Researcher: The target is a bacterial cupin domain-containing protein.

Target sequence: MTSATVTRWDDLPEEPMRGGITRRFVYSDRLMVAEIRMRKGDVVPAHRHENEQFTYVLTGSMLFLLGEDQTEERLVQAGEIIQLPSNLLHSATALEDVFELDVFNPYRADWVGGDDRYLRSNS

Starting minibinder sequence: MEEFYVYIPEAENGNSDDLIDPKKPPRPVKKEKGIELREYPFTREQLDKFIEDYVFDSEAEEFREAAENGESYVALLAVI

Predicted starting complex, target first:
């Protein structure tokens, strides 16, 4: 990007993921900001990624479970931010309908990367 | 016992590690079209749970059909 760009969330595709979870995102060579919505009861299952992640809950609340045994709990309410270090195993449950923003560093290459369909028939 | 093989790309950024807590460790990296993959052997129950928990809703039916037909499917995970 050779100059500043202004992007409106409403101009970005809202992509369904699973259940009531949707995502929109904007990214650069280094950063990604994502707008995420979840319905009460939606679960992001345990996973890890190299990206550092900050999750800023704007409305609702989320319960994160952390670590290899998924026993360390973090309640994140509206107005709060959780900071997830690189490769920390985490899962999250929406305790209410959630509107939240995520910041990733580096950007999530798997979200903007290849079409998995052209690998499907050759593995 | 039926086994179903799911393949998850190993990216330079470590994105292939997005699948956490498989009941079995992933098998050695398999290379396909120059892309390194981790092979996860699932029972039917594990496959069903993986599809329910990790696969995008829009891909779920196609993913299941491919797996049940013995086709390799490279999964992008519906995780954040």
């Amino acid at each position: 990007m050779t100059s500043a760009t202004v992007t409106r969330w409403d101009d970005l595709p809202e992509e369904p993921m699973r259940g009531g979870i949707t995502r929109r995102f904007v990214y650069s060579d280094r950063l990604m900001v994502a707008e995420i919505r979840m319905r009460k009861g939606d679960v992001v299952p345990a996973h890890r990624h190299e990206n550092e992640q900050f999750t800023y809950v704007l409305t609702g609340s989320m319960l994160f479970l952390l670590g290899e045994d998924q026993t360390e709990e973090r309640l994140v309410q509206a107005g709060e931010i959780i900071q997830l270090p690189s490769n920390l195993l985490h899962s999250a449950t929406a305790l209410e309908d959630v509107f939240e923003l995520d910041v990733f560093n580096p950007y999530r290459a798997d979200w903007v990367g290849g079409d998995d369909r052209y690998l499907r028939s050759n593995s | 016992m039926e086994e179903f093989y799911v393949y998850i790309p190993e990216a330079e950024n470590g994105n292939s590690d997005d699948l956490i807590d498989p009941k079995k460790p992933p098998r050695p990296v398999k290379k396909e079209k120059g892309i390194e993959l981790r092979e996860y052997p699932f029972t039917r129950e594990q496959l069903d749970k993986f599809i329910e928990d990790y696969v995008f809703d829009s891909e779920a039916e196609e993913f299941r059909e491919a797996a049940e037909n013995g086709e390799s499917y490279v999964a992008l995970l519906a995780v954040i």

Modeller: All structures and outcomes here are computed predictions, untested by experiment.

Researcher: The first round makes the binder replacements D18S and I20V. In that loop, D18 grazes target R48 and I20 rests on target L89. What happens?

Modeller: Predicted stability is about the same. Neither new residue keeps a steady target contact, so the old contacts probably matter little. The start remains the reference, the best design so far, on which each round builds.

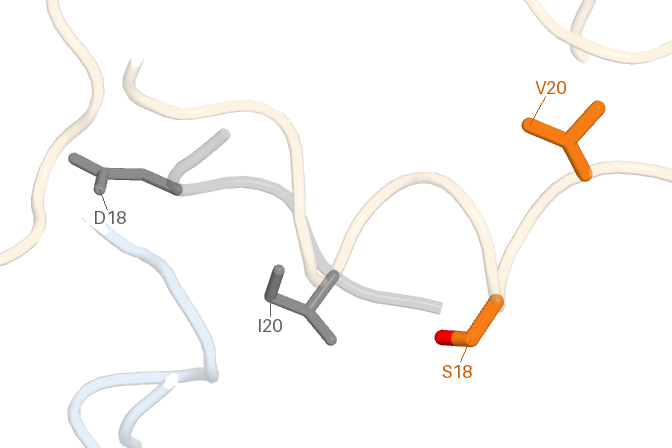
D18S and I20V, with the old binder laid onto the new pose, old side chains gray and new ones orange; target residues, otherwise blue, are too distant to appear. The close-ups each come from a single predicted structure, whose polar contacts are dashed; only those that persist from model to model count as bonds in the text.

Researcher: What about the loop replacements D21M and V79T? D21 has no steady partner, while V79 lies against target P45 and H47.

Modeller: The pair is predicted to be neutral. M21 finds no partner either, and T79 keeps H47 but loses P45. Threonine's valine-like shape may explain the tolerance.

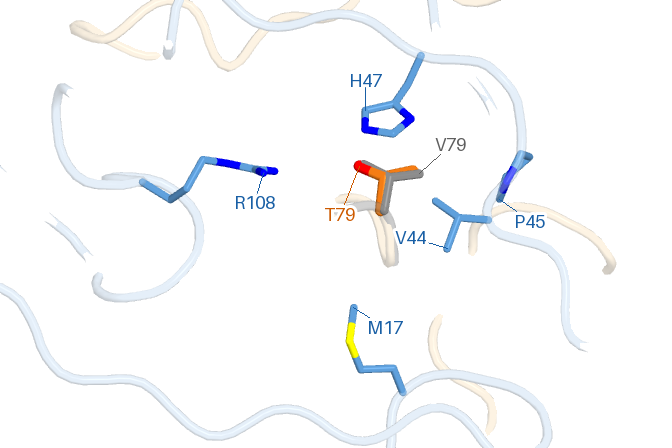
V79T with target M17, V44, P45, H47 and R108.

Researcher: Next are E62Y and S72N. E62, in the second helix, forms a salt bridge with target R120, and loop residue S72 skims the target's tail around L119.

Modeller: They are predicted to destabilize the complex greatly. No reliable pose emerges, so new contacts cannot be read. Losing the charge pair may contribute, but either replacement could be responsible.

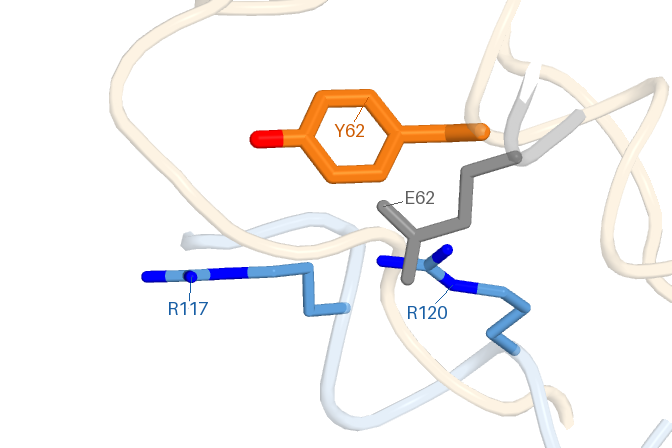
E62Y, with the variant laid onto the earlier pose, beside target R117 and R120.

Researcher: And N13V with L76N? Both sit in loops, N13 just reaching target E50 and A109, and L76 brushing target D110 and G114.

Modeller: This pair is predicted to stabilize the complex and becomes the reference. N76 hydrogen bonds to the backbone of target D110, which leucine's side chain cannot do, and V13 grazes target R48. The pose shifts, adding a backbone bond between binder E12 and target R48 and bringing binder K33 against target Y118. The gain may come from that whole rearrangement.

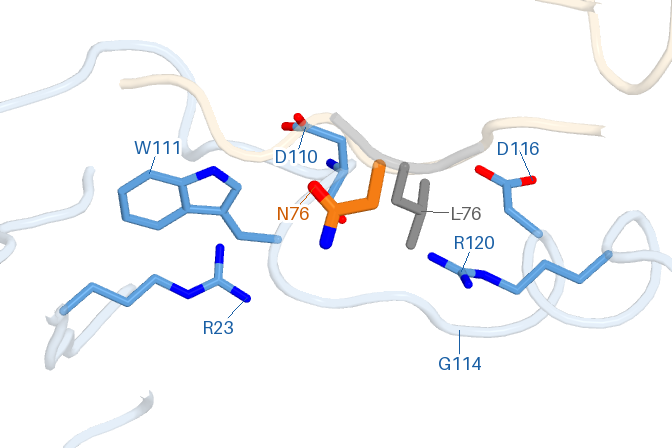
L76N with target R23, D110, W111, G114, D116 and R120.

Researcher: What do A11W and E52W do? Loop residue A11 lightly touches target R48 and H49, and E52, in the first helix, skims target R18.

Modeller: Destabilization is predicted. Both tryptophans keep only those faint contacts, and binder K33 leaves target Y118. The large rings apparently find nowhere to bury themselves.

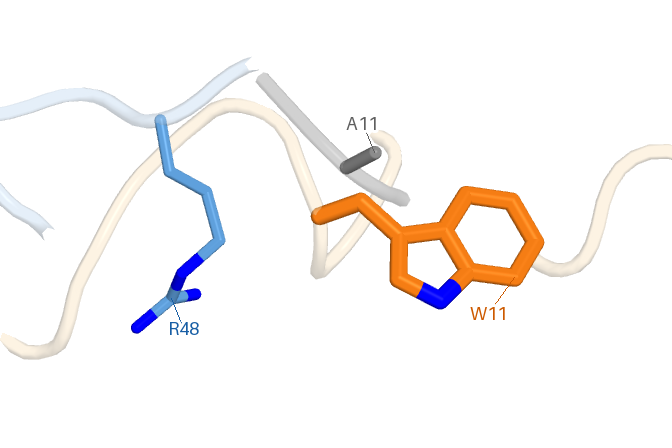
A11W beside target R48.

Researcher: Then E12G and G14E, in one loop. E12 has its backbone bond to target R48 but sits near the like-charged target D110. G14 grazes target A46, H47 and L89.

Modeller: Together they are predicted to destabilize the complex. E14 rests on L89 and binder I80 gains a backbone bond to target H49, but G12 loses the R48 bond and binder K33 loses target Y118. Relieving the charge repulsion seems insufficient in this combination.

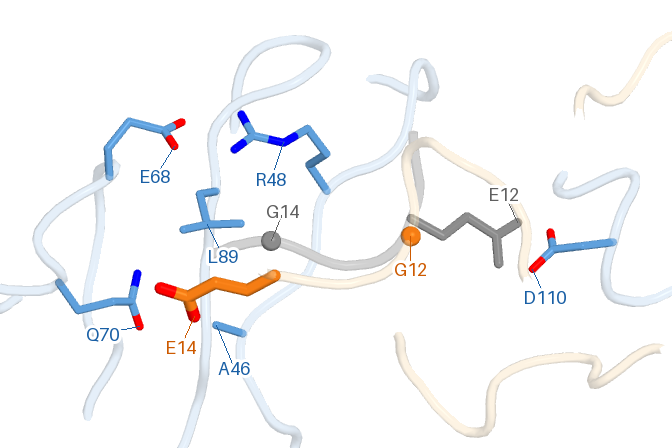
G14E and E12G with target A46, R48, E68, Q70, L89 and D110.

Researcher: How about N15K with E52W? Loop residue N15 brushes target E68 and L89, and E52 has its faint contact with target R18.

Modeller: The prediction is a destabilized complex. K15 only skims E68, forming no salt bridge. W52 gains a backbone bond to R18, while binder V79 loses one to target R108. Both rounds containing E52W fare poorly, though neither isolates it.

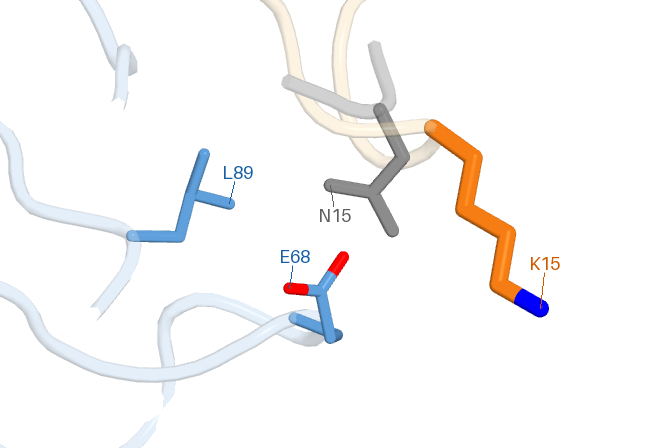
N15K with target E68 and L89.

Researcher: Now D57Y and A78Y. D57, in the second helix, hydrogen bonds to the backbones of target M17 and G19 and leans on target R18. Loop residue A78 also touches M17.

Modeller: A large destabilization is predicted, with no dependable pose. Tyrosine probably cannot reproduce aspartate's short reach to the backbone, or a ring may not fit alanine's space. This round cannot separate the two.

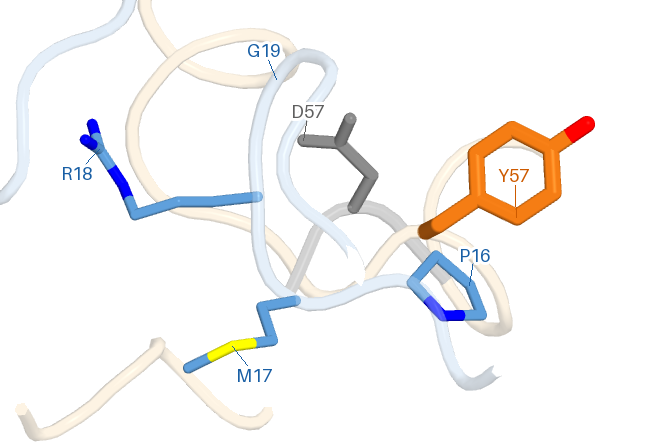
D57Y with target P16, M17, R18 and G19.

Researcher: What about N76S and I80M? N76 bonds to the backbone of target D110. I80, the binder's last residue, nestles among target M17, I36, V44 and W111, its backbone bonding to target H47 and H90.

Modeller: They are predicted to destabilize the complex. S76 keeps its bond, while M80 also reaches target I21 and trades the H47 bond for target Q53. Other contacts form, but binder D53 loses target P45, and binder K33 swaps target Y118 for a salt bridge with target D116. Flexible methionine may suit this pocket less than branched isoleucine, though serine could also be responsible.

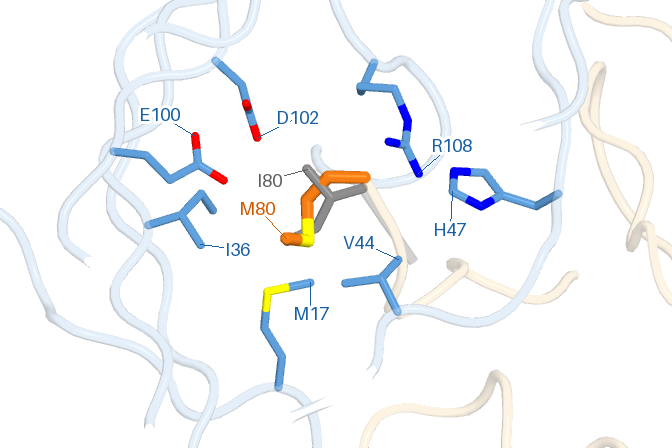
I80M with target M17, I36, V44, H47, E100, D102 and R108.

Researcher: Suppose N76S comes with A11S instead, where alanine grazes target R48 and H49?

Modeller: That too is expected to destabilize the complex. S11 skims R48, and S76 adds a hydrogen bond to target D110 and contact with target R117. Binder A78 moves from target M17 to R18, and binder K33 leaves target Y118. N76S is the common suspect in these two rounds, although its own contacts do not explain the loss.

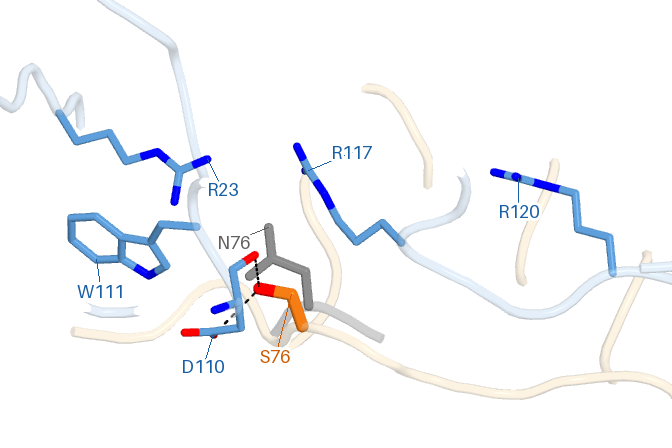
N76S with target R23, D110, W111, R117 and R120.

Researcher: Next, E12G with N15L. E12 still bonds to the backbone of target R48 near target D110, and N15 brushes target E68 and L89.

Modeller: The replacements are predicted to stabilize the complex, and both enter the reference. G12 and L15 touch the target only lightly, but binder G14 takes over the backbone bond to R48. Binder V13 and S16 settle on target H47 and L89 respectively, though binder K33 loses target Y118. Removing an acid near D110 may help the loop settle, but E12G fares poorly alongside G14E, so its neighbours seem to matter.

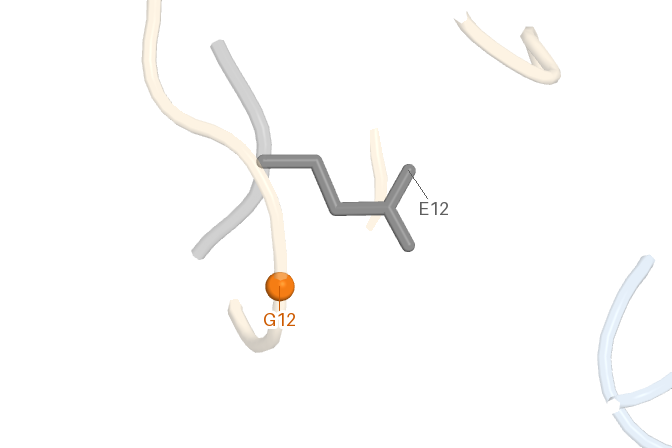
E12G, with the old binder laid onto the new pose and no target residue near enough to draw.

Researcher: And E52I with V74E? E52 skims target R18, and loop residue V74 lies against target L119.

Modeller: Here the complex is predicted to be destabilized. I52 stays peripheral, while E74 loses L119 and merely grazes target Y118. A carboxylate is probably a poor substitute for valine against leucine.

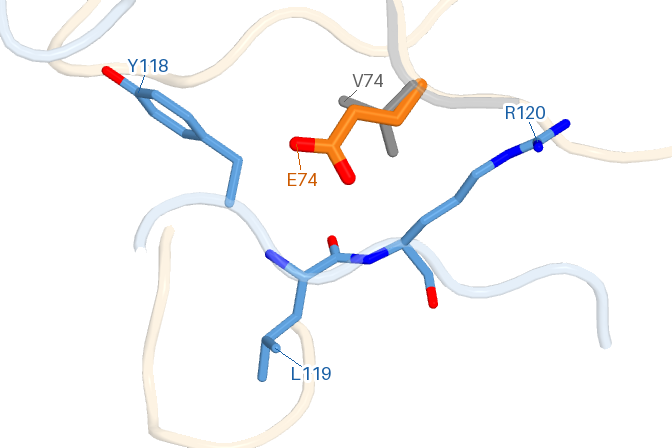
V74E with target Y118, L119 and R120.

Researcher: What follows from the loop replacements S16P and D18A? S16 rests on target L89, and D18 just reaches target E68.

Modeller: Stabilization is predicted, making this the reference. P16 contacts target A46 as well as L89, and A18 still grazes E68. Binder D17 now lies against E68 with a backbone hydrogen bond, and binder K31 meets target S121. Proline may stiffen the loop while adding nonpolar surface, and alanine removes a negative charge near E68. Either could help.

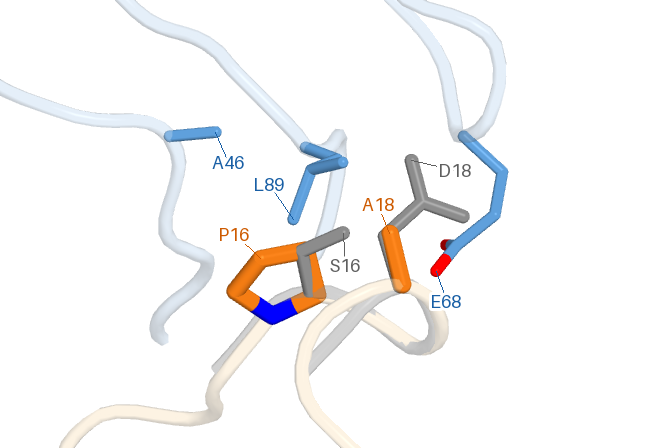
S16P and D18A with target A46, E68 and L89.

Researcher: Then L15K and E71Q, both in loops. L15 now makes a backbone bond to target R48, and E71 leans on target Y118.

Modeller: They are predicted to destabilize the complex severely. K15 bonds to the R48 backbone, but Q71 has no steady partner. Binder P16 loses target A46 and L89, and binder V13 moves from target H47 to D110, although binder D17 gains a salt bridge to R48. Disturbed loop packing and the lost Y118 contact are both plausible causes.

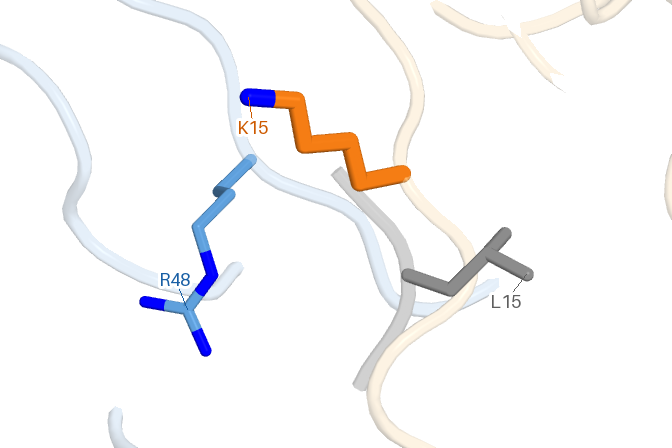
L15K beside target R48.

Researcher: How do L37A and F56Y fare? L37, in the third strand, brushes target L119, and loop residue F56 sits against target M17 and R23.

Modeller: Predicted stability hardly changes. A37 has no steady contact, while Y56 keeps both partners and adds a hydrogen bond to R23. The preserved aromatic ring probably explains the tolerance. Gains at binder N76 and V79 may offset binder K31 releasing the target's tail.

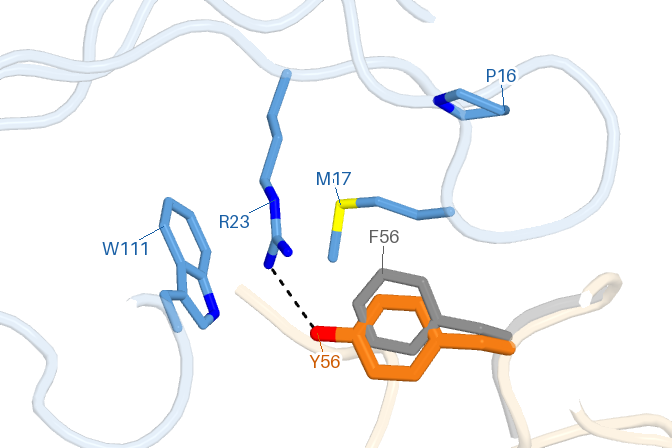
F56Y with target P16, M17, R23 and W111.

Researcher: What about G12I and E62D? G12 skims target R48, and E62 now rests on target Y118 and hydrogen bonds to it.

Modeller: This round is predicted to destabilize the complex. I12 reaches target D110, but D62 holds nothing steadily, and binder K31 loses the target's tail. Aspartate keeps the charge but may be too short to reach Y118, though isoleucine's part is unresolved.

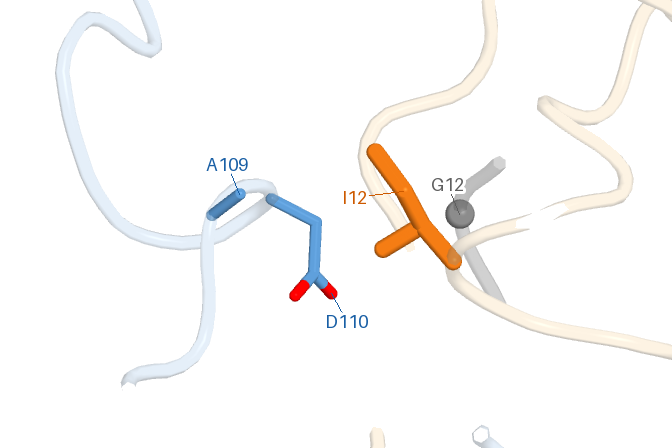
G12I with target A109 and D110.

Researcher: Now G14R and D53E. G14 pairs with the backbone of target R48. D53, in the first helix, makes a backbone bond to target R18 and touches target P45.

Modeller: The modelled complex is about as stable as before. R14 lies along R48 despite their like charges, E53 loses P45, and binder K31 and E32 lose some tail contacts. Both replaced residues keep their backbone bonds, which may be why they are tolerated.

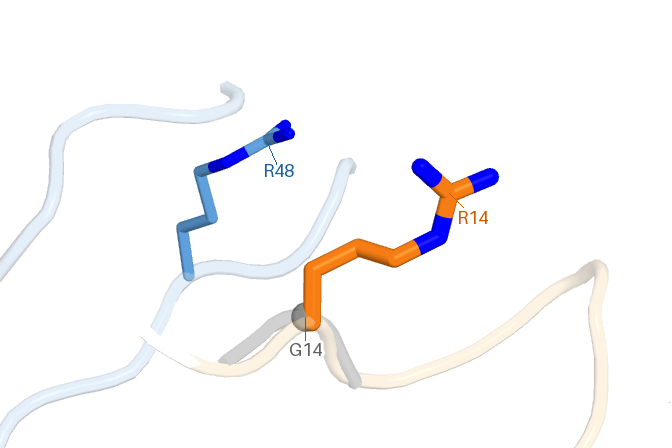
G14R beside target R48.

Researcher: And E59R with S72G? E59, in the second helix, forms a salt bridge with target R117, and S72 pairs with the backbone of target L119.

Modeller: Neither stabilization nor destabilization is predicted. R59 bridges to target D115 instead, while G72 loses its contact and binder K31 and E32 lose some of theirs. New contacts from binder F56 to target E15 and P16, and from binder N76 to target R23, may compensate.

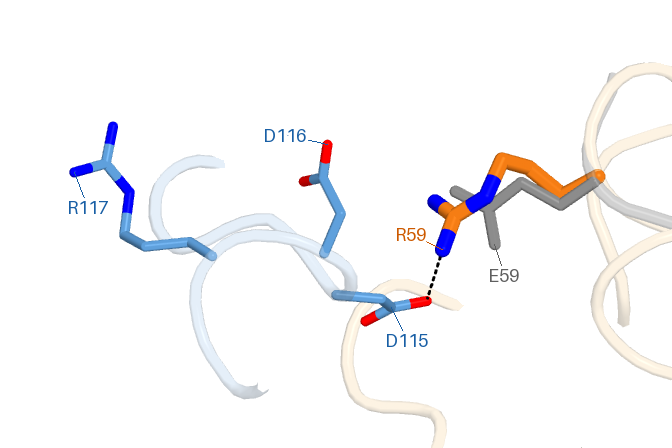
E59R with target D115, D116 and R117.

Researcher: What of D17N and D57N? D17 sits against target E68 despite their shared charge, and D57 holds target M17, R18 and G19.

Modeller: The pair is predicted to destabilize the complex. N17 adds a hydrogen bond to E68 and N57 keeps its contacts, so the local picture does not explain it. Binder E62 gains a salt bridge to target R120, while binder K31 and E32 lose some tail contacts. Removing the negative charge beside R18 might be the cost.

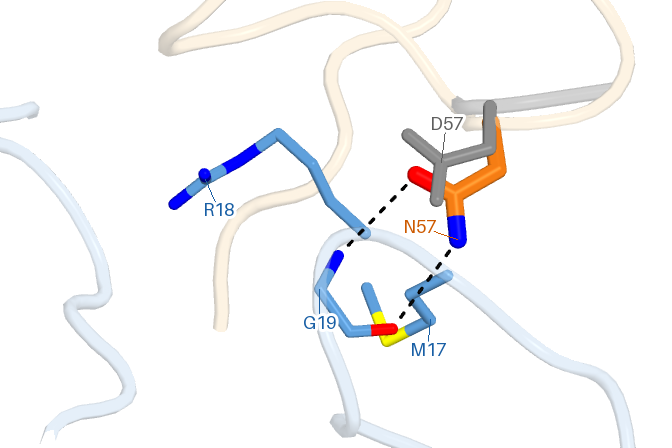
D57N with target M17, R18 and G19.

Researcher: Which design comes out best overall?

Modeller: The reference carrying E12G, N13V, N15L, S16P, D18A and L76N. Its complex is predicted to be far more stable than the starting one, with a confidently modelled interface.

Its sequence: MEEFYVYIPEAGVGLPDALIDPKKPPRPVKKEKGIELREYPFTREQLDKFIEDYVFDSEAEEFREAAENGESYVANLAVI

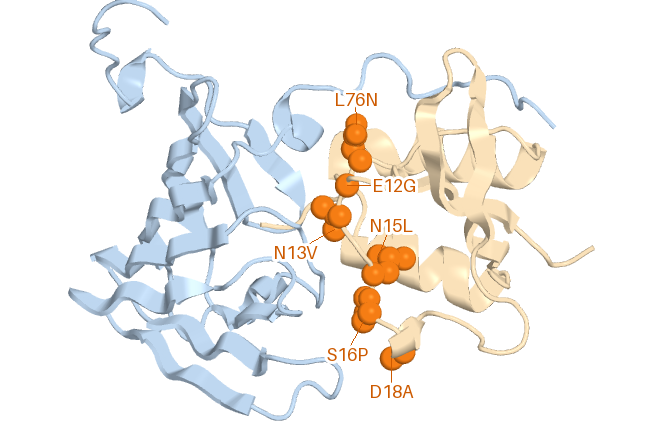
The whole final complex, with the target pale blue, the binder pale orange and side chains that differ from the start as orange spheres.

Researcher: What does this target want from a binder?

Modeller: The predictions favor a branched hydrophobic residue, binder I80, among target M17, I36, V44 and W111, preceded by a small residue at 78 and valine or threonine at 79. They also favor an aromatic ring at binder 56 against target M17 and R23, and aspartate at 57 beside target R18.

The binder loop from 12 to 18 does best when its backbone bonds to target R48 and E68, with V13 on target H47 and P16 on target A46 and L89. Along the target's tail, the favored arrangement has binder E62 and E71 on Y118, nonpolar binder V74 on L119, binder N76 against R117 and binder E32 paired with R120.

Because the replacements come in pairs, single-position lessons remain inferences. With that caution, the predictions argue against large rings at binder 11, 52, 57, 62 and 78, lysine at 15, an acid at 74, and shorter side chains at 62 or 76. They favor keeping the existing packing and backbone bonds over simply adding hydrogen bonds.